The starting design was a 71-residue, four-helix minibinder that sat against a patch made mostly of loops on tRNA pseudouridine synthase A from Bacillota.

Target sequence: MYVVKAVMAYDGSNYAGWQKQTNATGIQEIVEKALETIHHEKTEVTASGRTDAKVHAYGQVIHFHGRDGIDPQQYQRALNGILPLDIRILSCEKMPDDFHARFSAKGKQYRYVCSYDESDPFIYKYKNVLKGHVDIEAMRTASQYLLGTHDYTSFSSHKIDPRKPRVKTISRITIDEKENDLVFEFTGTGFLRYQIRMMTGALLAVGRGRIAPSAIKEMLEARDKHACPYNAAPQGLYLMEVYYGH

Starting binder: SRKFDRAMRVLKKFIPKFQVTPADAERLIQLLIEVYEKGSTKALEEFKELSKVYGDEEDAQYMYNLAKALM

Co-folded model of the target and the binder:
Amino acid sequence: MYVVKAVMAYDGSNYAGWQKQTNATGIQEIVEKALETIHHEKTEVTASGRTDAKVHAYGQVIHFHGRDGIDPQQYQRALNGILPLDIRILSCEKMPDDFHARFSAKGKQYRYVCSYDESDPFIYKYKNVLKGHVDIEAMRTASQYLLGTHDYTSFSSHKIDPRKPRVKTISRITIDEKENDLVFEFTGTGFLRYQIRMMTGALLAVGRGRIAPSAIKEMLEARDKHACPYNAAPQGLYLMEVYYGH
Amino acid sequence: SRKFDRAMRVLKKFIPKFQVTPADAERLIQLLIEVYEKGSTKALEEFKELSKVYGDEEDAQYMYNLAKALM
Repeated sequence: MYVVKAVMAYDGSNYAGWQKQTNATGIQEIVEKALETIHHEKTEVTASGRTDAKVHAYGQVIHFHGRDGIDPQQYQRALNGILPLDIRILSCEKMPDDFHARFSAKGKQYRYVCSYDESDPFIYKYKNVLKGHVDIEAMRTASQYLLGTHDYTSFSSHKIDPRKPRVKTISRITIDEKENDLVFEFTGTGFLRYQIRMMTGALLAVGRGRIAPSAIKEMLEARDKHACPYNAAPQGLYLMEVYYGH
Repeated sequence: SRKFDRAMRVLKKFIPKFQVTPADAERLIQLLIEVYEKGSTKALEEFKELSKVYGDEEDAQYMYNLAKALM
């Protein structure tokens, strides 16, 4: 057996997130069942990180243990023949025996997509539809407080285990308009649960004039799970890429 | 020995990924050695529990299985 790395894309709209569950359908279960069909035995799949319900991916990374008689390109074709069309394997590659999709990851890029087009009924599952334009320069100013290495407790799930590390590094935040879209991009070492959505929600509140840009700094410095009342809708969020270094 | 070297390389990726403190990193390494050299089930369970402090349940189970294969 050998380690297979696969890059995946998926539409999260119809799934209860990445993680398999007893009472709902996660994407992990669908991929594991496809591999079980190929292998005729249970095969575990590990992702670089979990995505919540309705969150999408263009570049989720997984690993699993492949059989020596099946090469990575054969895995890609076989999986895509079994998987529903809203889950795609974009590439498969053989990795060193110590590769781990989560532990080996050096960083991630997320994208959050909003739209000003209130008249298009086909976008609500894939973009956060806004009611009116926002002050982008105010949001860019506020986003500077989020760059660097910080304790991001204030931008995390109330359910986060208090023993786990909350220090993360964000190396890049961009906020741009293109046509009717408002697009955030976040690059960092890793993110707490809900961190991207909570930071985006707070930035949008700045953009709407509900809070001053300096409120982002105050939230960050509070180190309090209750400091940020905002949590942007999940359907705007995309896992774009996971970085493994050179 | 190849299995042990592989397990150690995986542990050395886990440590920086989850920002394991220097003291706990040293303990994880010691526990892995005890599992390999002595077949200690006590060390194996402690290795899992300490991994769970930093990773989630799935991460801890992966580390447990990695160490158990050395026995």

Binder V10, K13, F14, K17 and F18 from helix 1, with D59, Y62 and M63 from helix 4, surrounded target F103. Nearby, binder R9 and K13 formed salt bridges to the target's acidic D97/D98 pair, while binder D56 and D59 paired with target R50 and R102, respectively. All structures and binding effects described here were computed, and none was measured. Each design was compared with the reference, meaning the best design up to that point, and every replacement was in the binder.

With Q19G/E26A, the complex was predicted to be far less stable. Binder Q19, in a loop, had hydrogen-bonded to the backbone of target V167, whereas E26 on helix 2 had no lasting contact. No reliable binding pose emerged. Glycine removes the side chain and makes a loop more flexible, so Q19G was the likelier cause, though it was not tested alone.

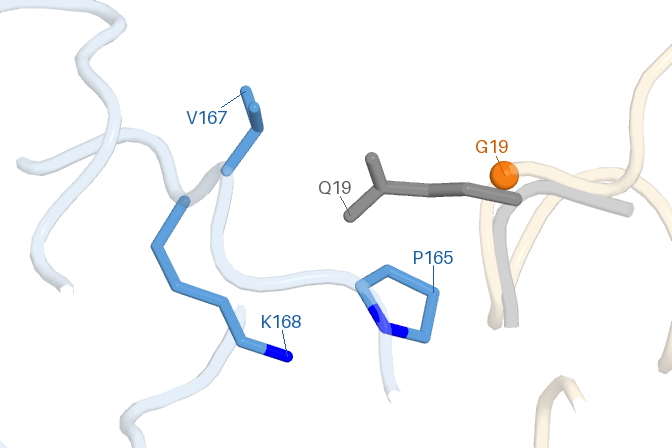
Q19G near target P165, V167 and K168, with the old side chain in gray, the new residue in orange and the target in blue. Here and below, any dashes link polar atoms that lie close in one sampled model; the description keeps to bonds found in a majority of the models.

The binder was altered by R6A/K17M/Y54F/D56F, and its modelled grip loosened greatly. The original residues had touched target D97, F103, P165 and R50, respectively, and the new design could not be placed with confidence. Removing the aspartate that paired with R50 was a plausible cost, but could not be separated from the other changes.

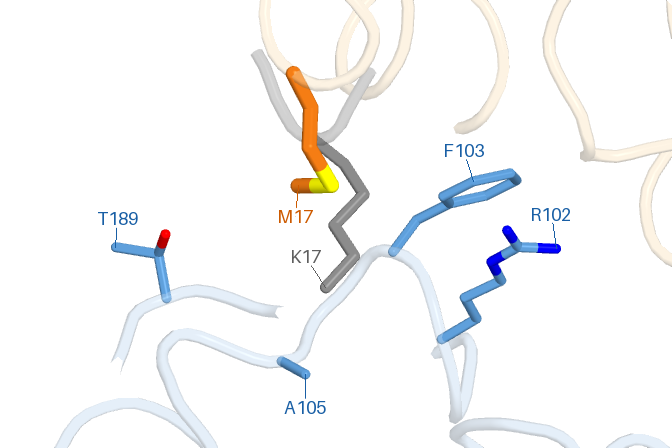
K17M beside target R102, F103, A105 and T189.

For V10I/E26A, predicted affinity improved, and this design became the reference. Binder I10 rested against target D98 and F103 as valine had, A26 stayed out of contact, and binder E58 gained a hydrogen bond to target Q28. Isoleucine's extra carbon may have filled the space beside F103 better, although alanine also favors a helix.

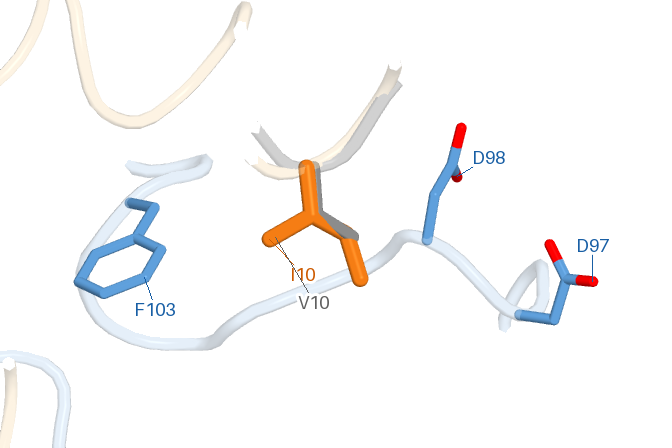
V10I beside target D97, D98 and F103.

A69G rendered the binder more potent in predicted binding and was carried forward. Neither residue at this helix 4 position kept contact with the target. Elsewhere, binder K13 picked up packing against target D98, and binder E58 lost its bond to target Q28. These shifts did not clearly explain the gain.

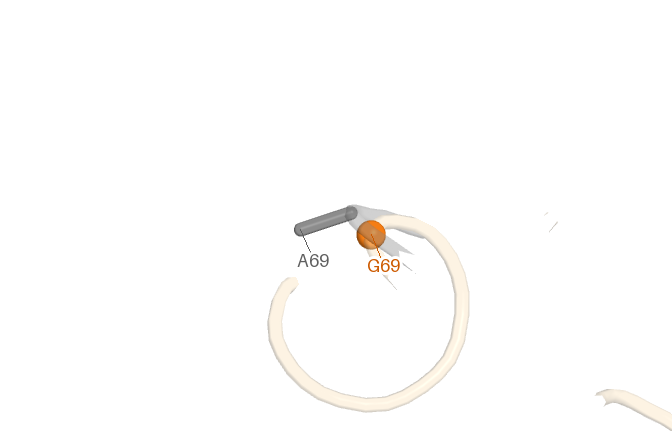
A69G, with no target residue close enough to draw.

Given K48Y, the complex was expected to be about as stable as before, so the reference stood. Neither lysine nor tyrosine engaged the target from this spot on helix 3, and a new contact between binder K17 and target R102 brought no evident benefit.

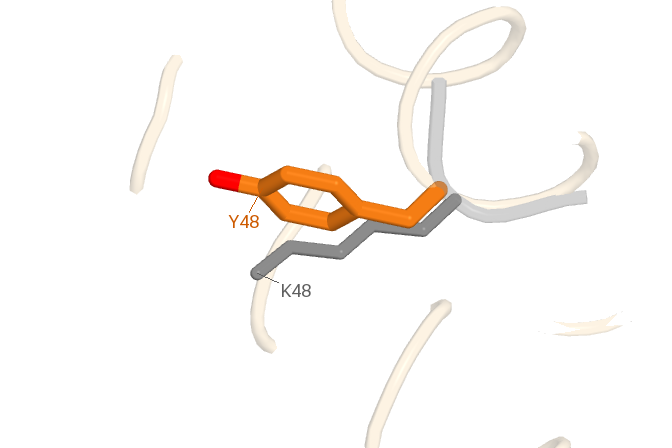
K48Y, with no target residue in drawing range.

The replacements K17Y/T21P/I29K/S51L tightened the computed grip, and all four entered the reference. Only position 17 touched the target, where lysine had lain against F103 and tyrosine reached both R102 and F103. An aromatic ring suits the flat faces of arginine and phenylalanine, which may have helped, but its share of the gain was not isolated. Binder D56 also gained a salt bridge to target R102, while binder Y62 traded contact with target F103 for packing and a hydrogen bond with H63.

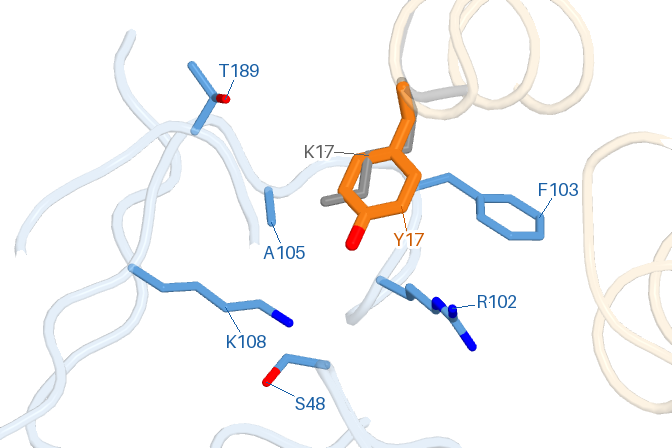
K17Y among target residues including R102, F103 and A105.

With V53E/Y54I, predicted affinity fell far below the reference. On helix 3, binder E53 turned valine's packing against target R163 into a salt bridge, but I54 gave up tyrosine's contact with target P165 and only grazed R163. Other contacts went too, including binder Y62's hydrogen bond to target H63. The new charge pair apparently could not make up for these losses.

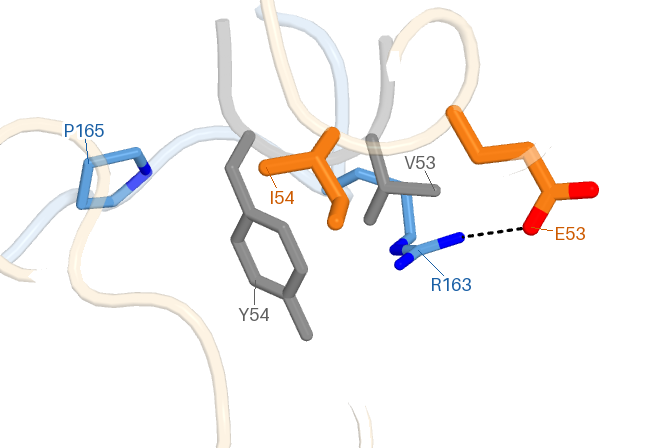
V53E/Y54I beside target R163 and P165.

R9H/Q19I made the binder far less potent in modelled binding. H9 still touched target D98 but lacked arginine's salt bridges to D97 and D98, as expected of a shorter, mostly neutral side chain. Binder I19 lay against target P165 and V167 without glutamine's hydrogen bond to the V167 backbone. Either lost polar interaction could have mattered.

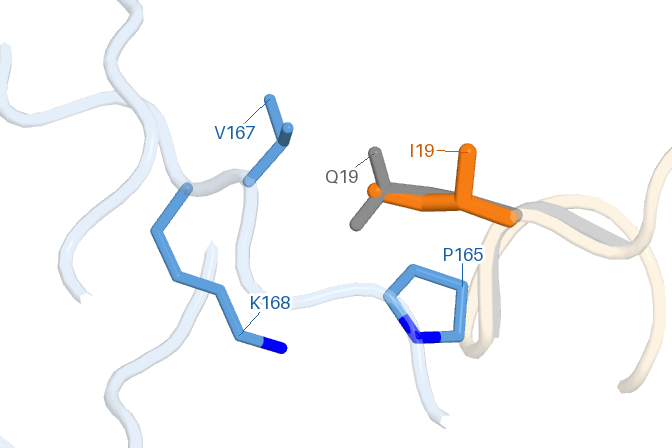
Q19I beside target P165, V167 and K168.

Once the binder acquired I10L/Y17F, the predicted complex was much less stable. L10 kept contact with target D98 but lost F103, while F17 still met target R102 and F103. Binder K13 also stopped packing against target D98 and S104, although binder D56 gained contacts. Both replacements were conservative, yet the different branching at 10, the missing hydroxyl at 17, or both seemed to matter.

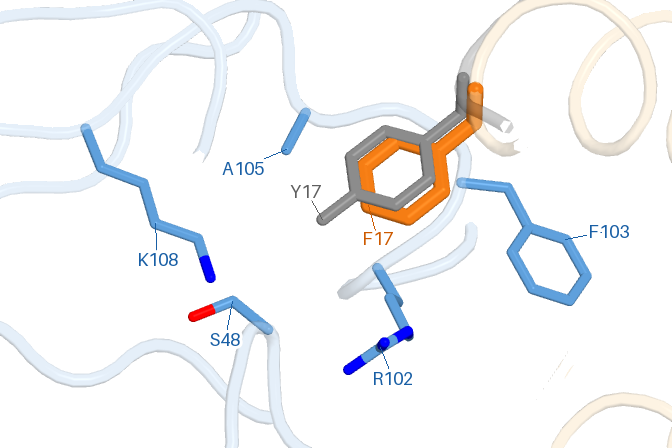
Y17F among target S48, R102, F103, A105 and K108.

The single replacement D59N loosened the computed grip sharply. On helix 4, asparagine still sat against target R102 and F103, but the salt bridge to R102 disappeared, as did binder K13's contact with target S104. Since aspartate and asparagine are nearly the same size, this pointed to the negative charge as the important feature.

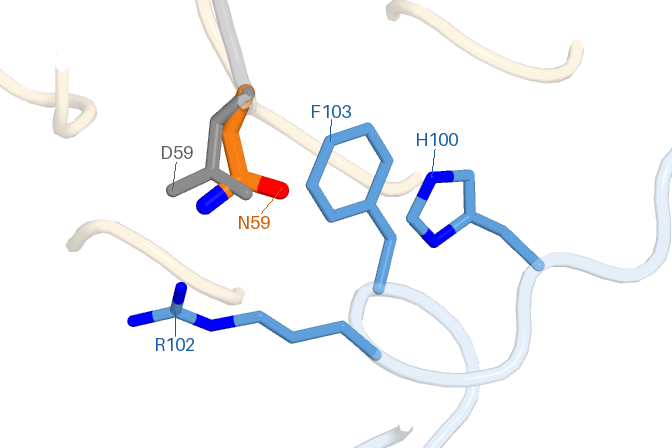
D59N beside target H100, R102 and F103.

For K13L/Y17D, expected affinity was greatly diminished against the reference. Binder K13 had held target D98 through a salt bridge and a hydrogen bond to its backbone, and Y17 had covered target R102 and F103. There was no trustworthy pose to inspect, but leucine cannot make those polar bonds and aspartate offers no ring, so both may have contributed.

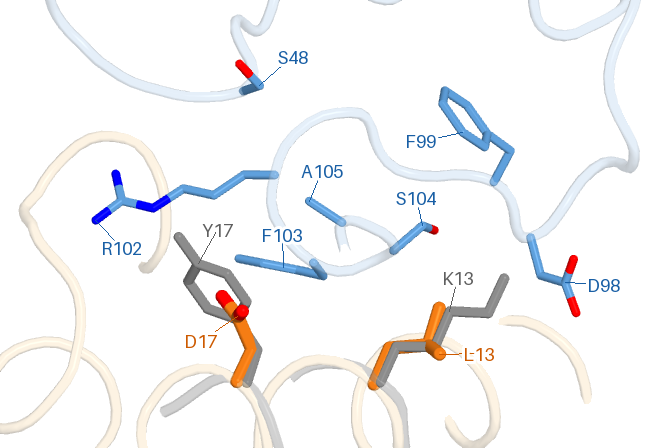
K13L/Y17D near target residues including D98, R102, F103 and S104.

K42E left the binder neither clearly more nor less potent in predicted binding, and was not kept. This helix 3 position had no persistent target contact with either charge, which probably explained its tolerance.

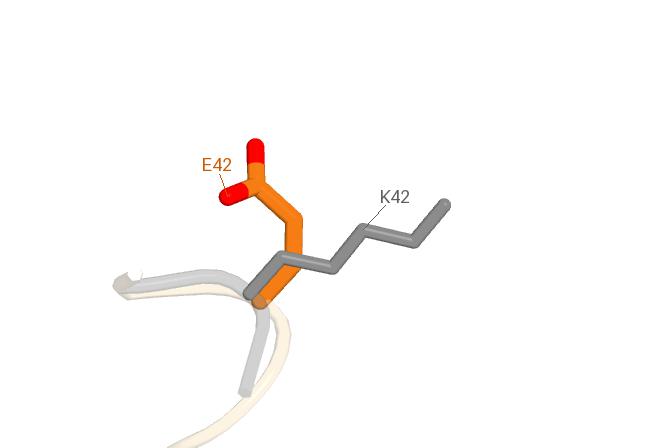
K42E, with no target residue near enough to show.

With K13R/F18I, the complex was computed to be far less stable. Binder K13 had contacted target D98, F103 and S104, and binder F18 had leaned on target R102 and F103. The new pose was too uncertain to interpret. Keeping the positive charge was not enough here, perhaps because arginine fitted differently or because the ring at 18 was missed.

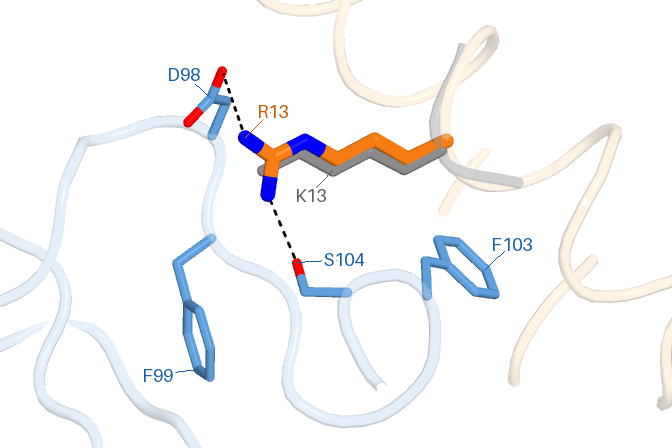
K13R beside target D98, F99, F103 and S104.

The binder was changed by F18W/Q19Y/V53W/Y54Q, and its predicted hold weakened greatly. W18 only brushed target F103 and Q54 only brushed P165, where the old rings had packed. Binder W53 stayed against target R163, and Y19 exchanged the bond to target V167 for hydrogen bonds to T169 and T189. Target R102 gained a salt bridge from binder E58 but lost one from D56. The added bonds apparently did not compensate for the disturbed packing.

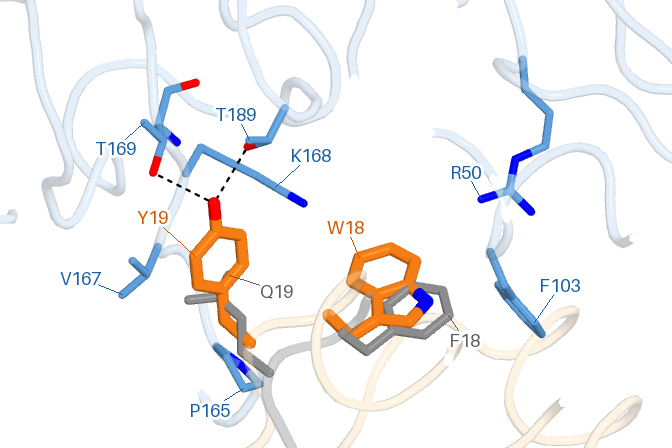
Q19Y/F18W near target residues including F103, P165, V167 and T169.

For K3E/P16A, predicted affinity rose above the reference, and both replacements were kept. Neither helix 1 position made steady contact with the target before or after, so the interface offered no explanation. Replacing proline may have steadied the helix, and glutamate is generally favorable near a helix's N-terminus.

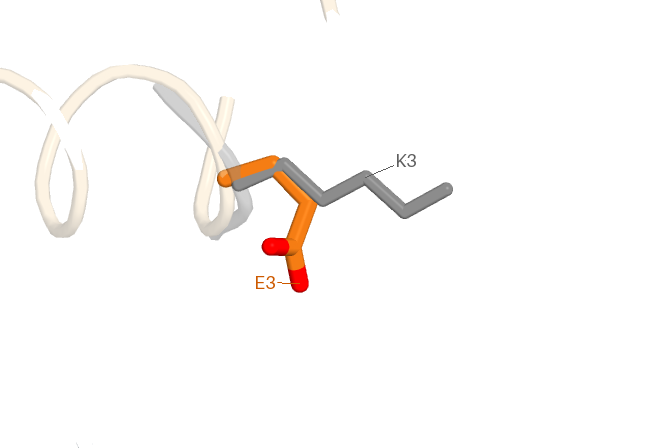
K3E, with no target residue close enough to appear.

A23E left predicted binding potency about where it was, and the reference did not change. Both alanine and glutamate at this helix 2 position stayed out of the interface, consistent with the lack of effect.

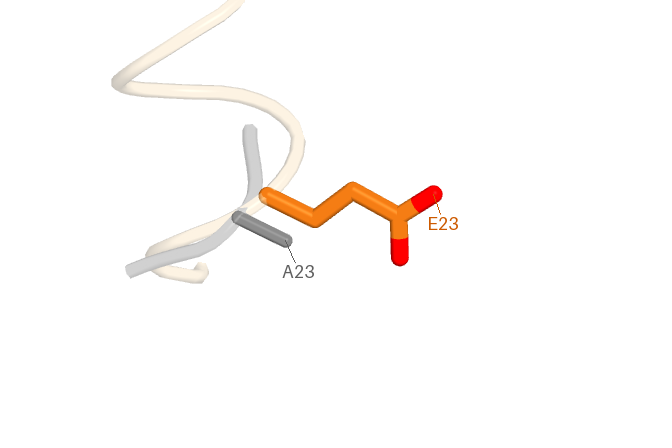
A23E, with no target residue within drawing distance.

The best design overall was the one that added K3E/P16A. It carried K3E/V10I/P16A/K17Y/T21P/E26A/I29K/S51L/A69G, had a confidently modelled interface, and was predicted to bind far better than the start.

Final binder: SREFDRAMRILKKFIAYFQVPPADAARLKQLLIEVYEKGSTKALEEFKELLKVYGDEEDAQYMYNLAKGLM

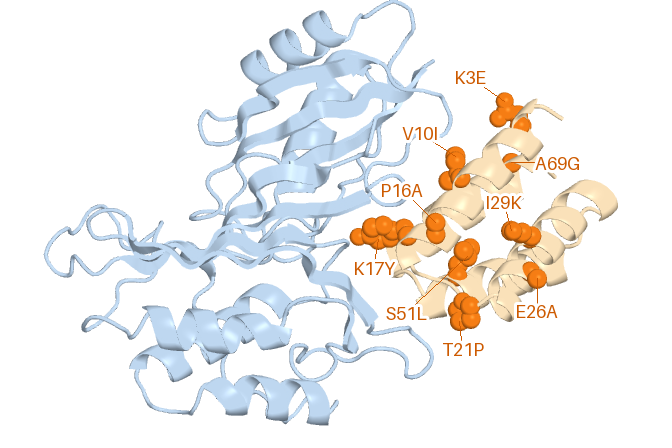
The whole final complex, with the target in pale blue, the binder in pale orange and side chains that differ from the start as orange spheres.

For this target, the predictions favored a snug hydrophobic pocket around target F103, built from binder I10, F14, Y17, F18 and M63. Around it they favored matched charges, with binder R9 and K13 facing target D97/D98, and binder D56 and D59 facing target R50/R102. The charge at 59 had the most direct support. At the edges, the best design used binder Q19 to bond to the target V167 backbone, Y54 to cover target P165, and Y62 to meet target H63 and H100.

The predictions argued against neutralizing those charges, replacing binder Q19 or Y54, or reshaping the pocket with L10, F17, I18 or W18, though most of that evidence came from combined replacements. Positions outside the interface were more forgiving, and changes there featured in every predicted improvement.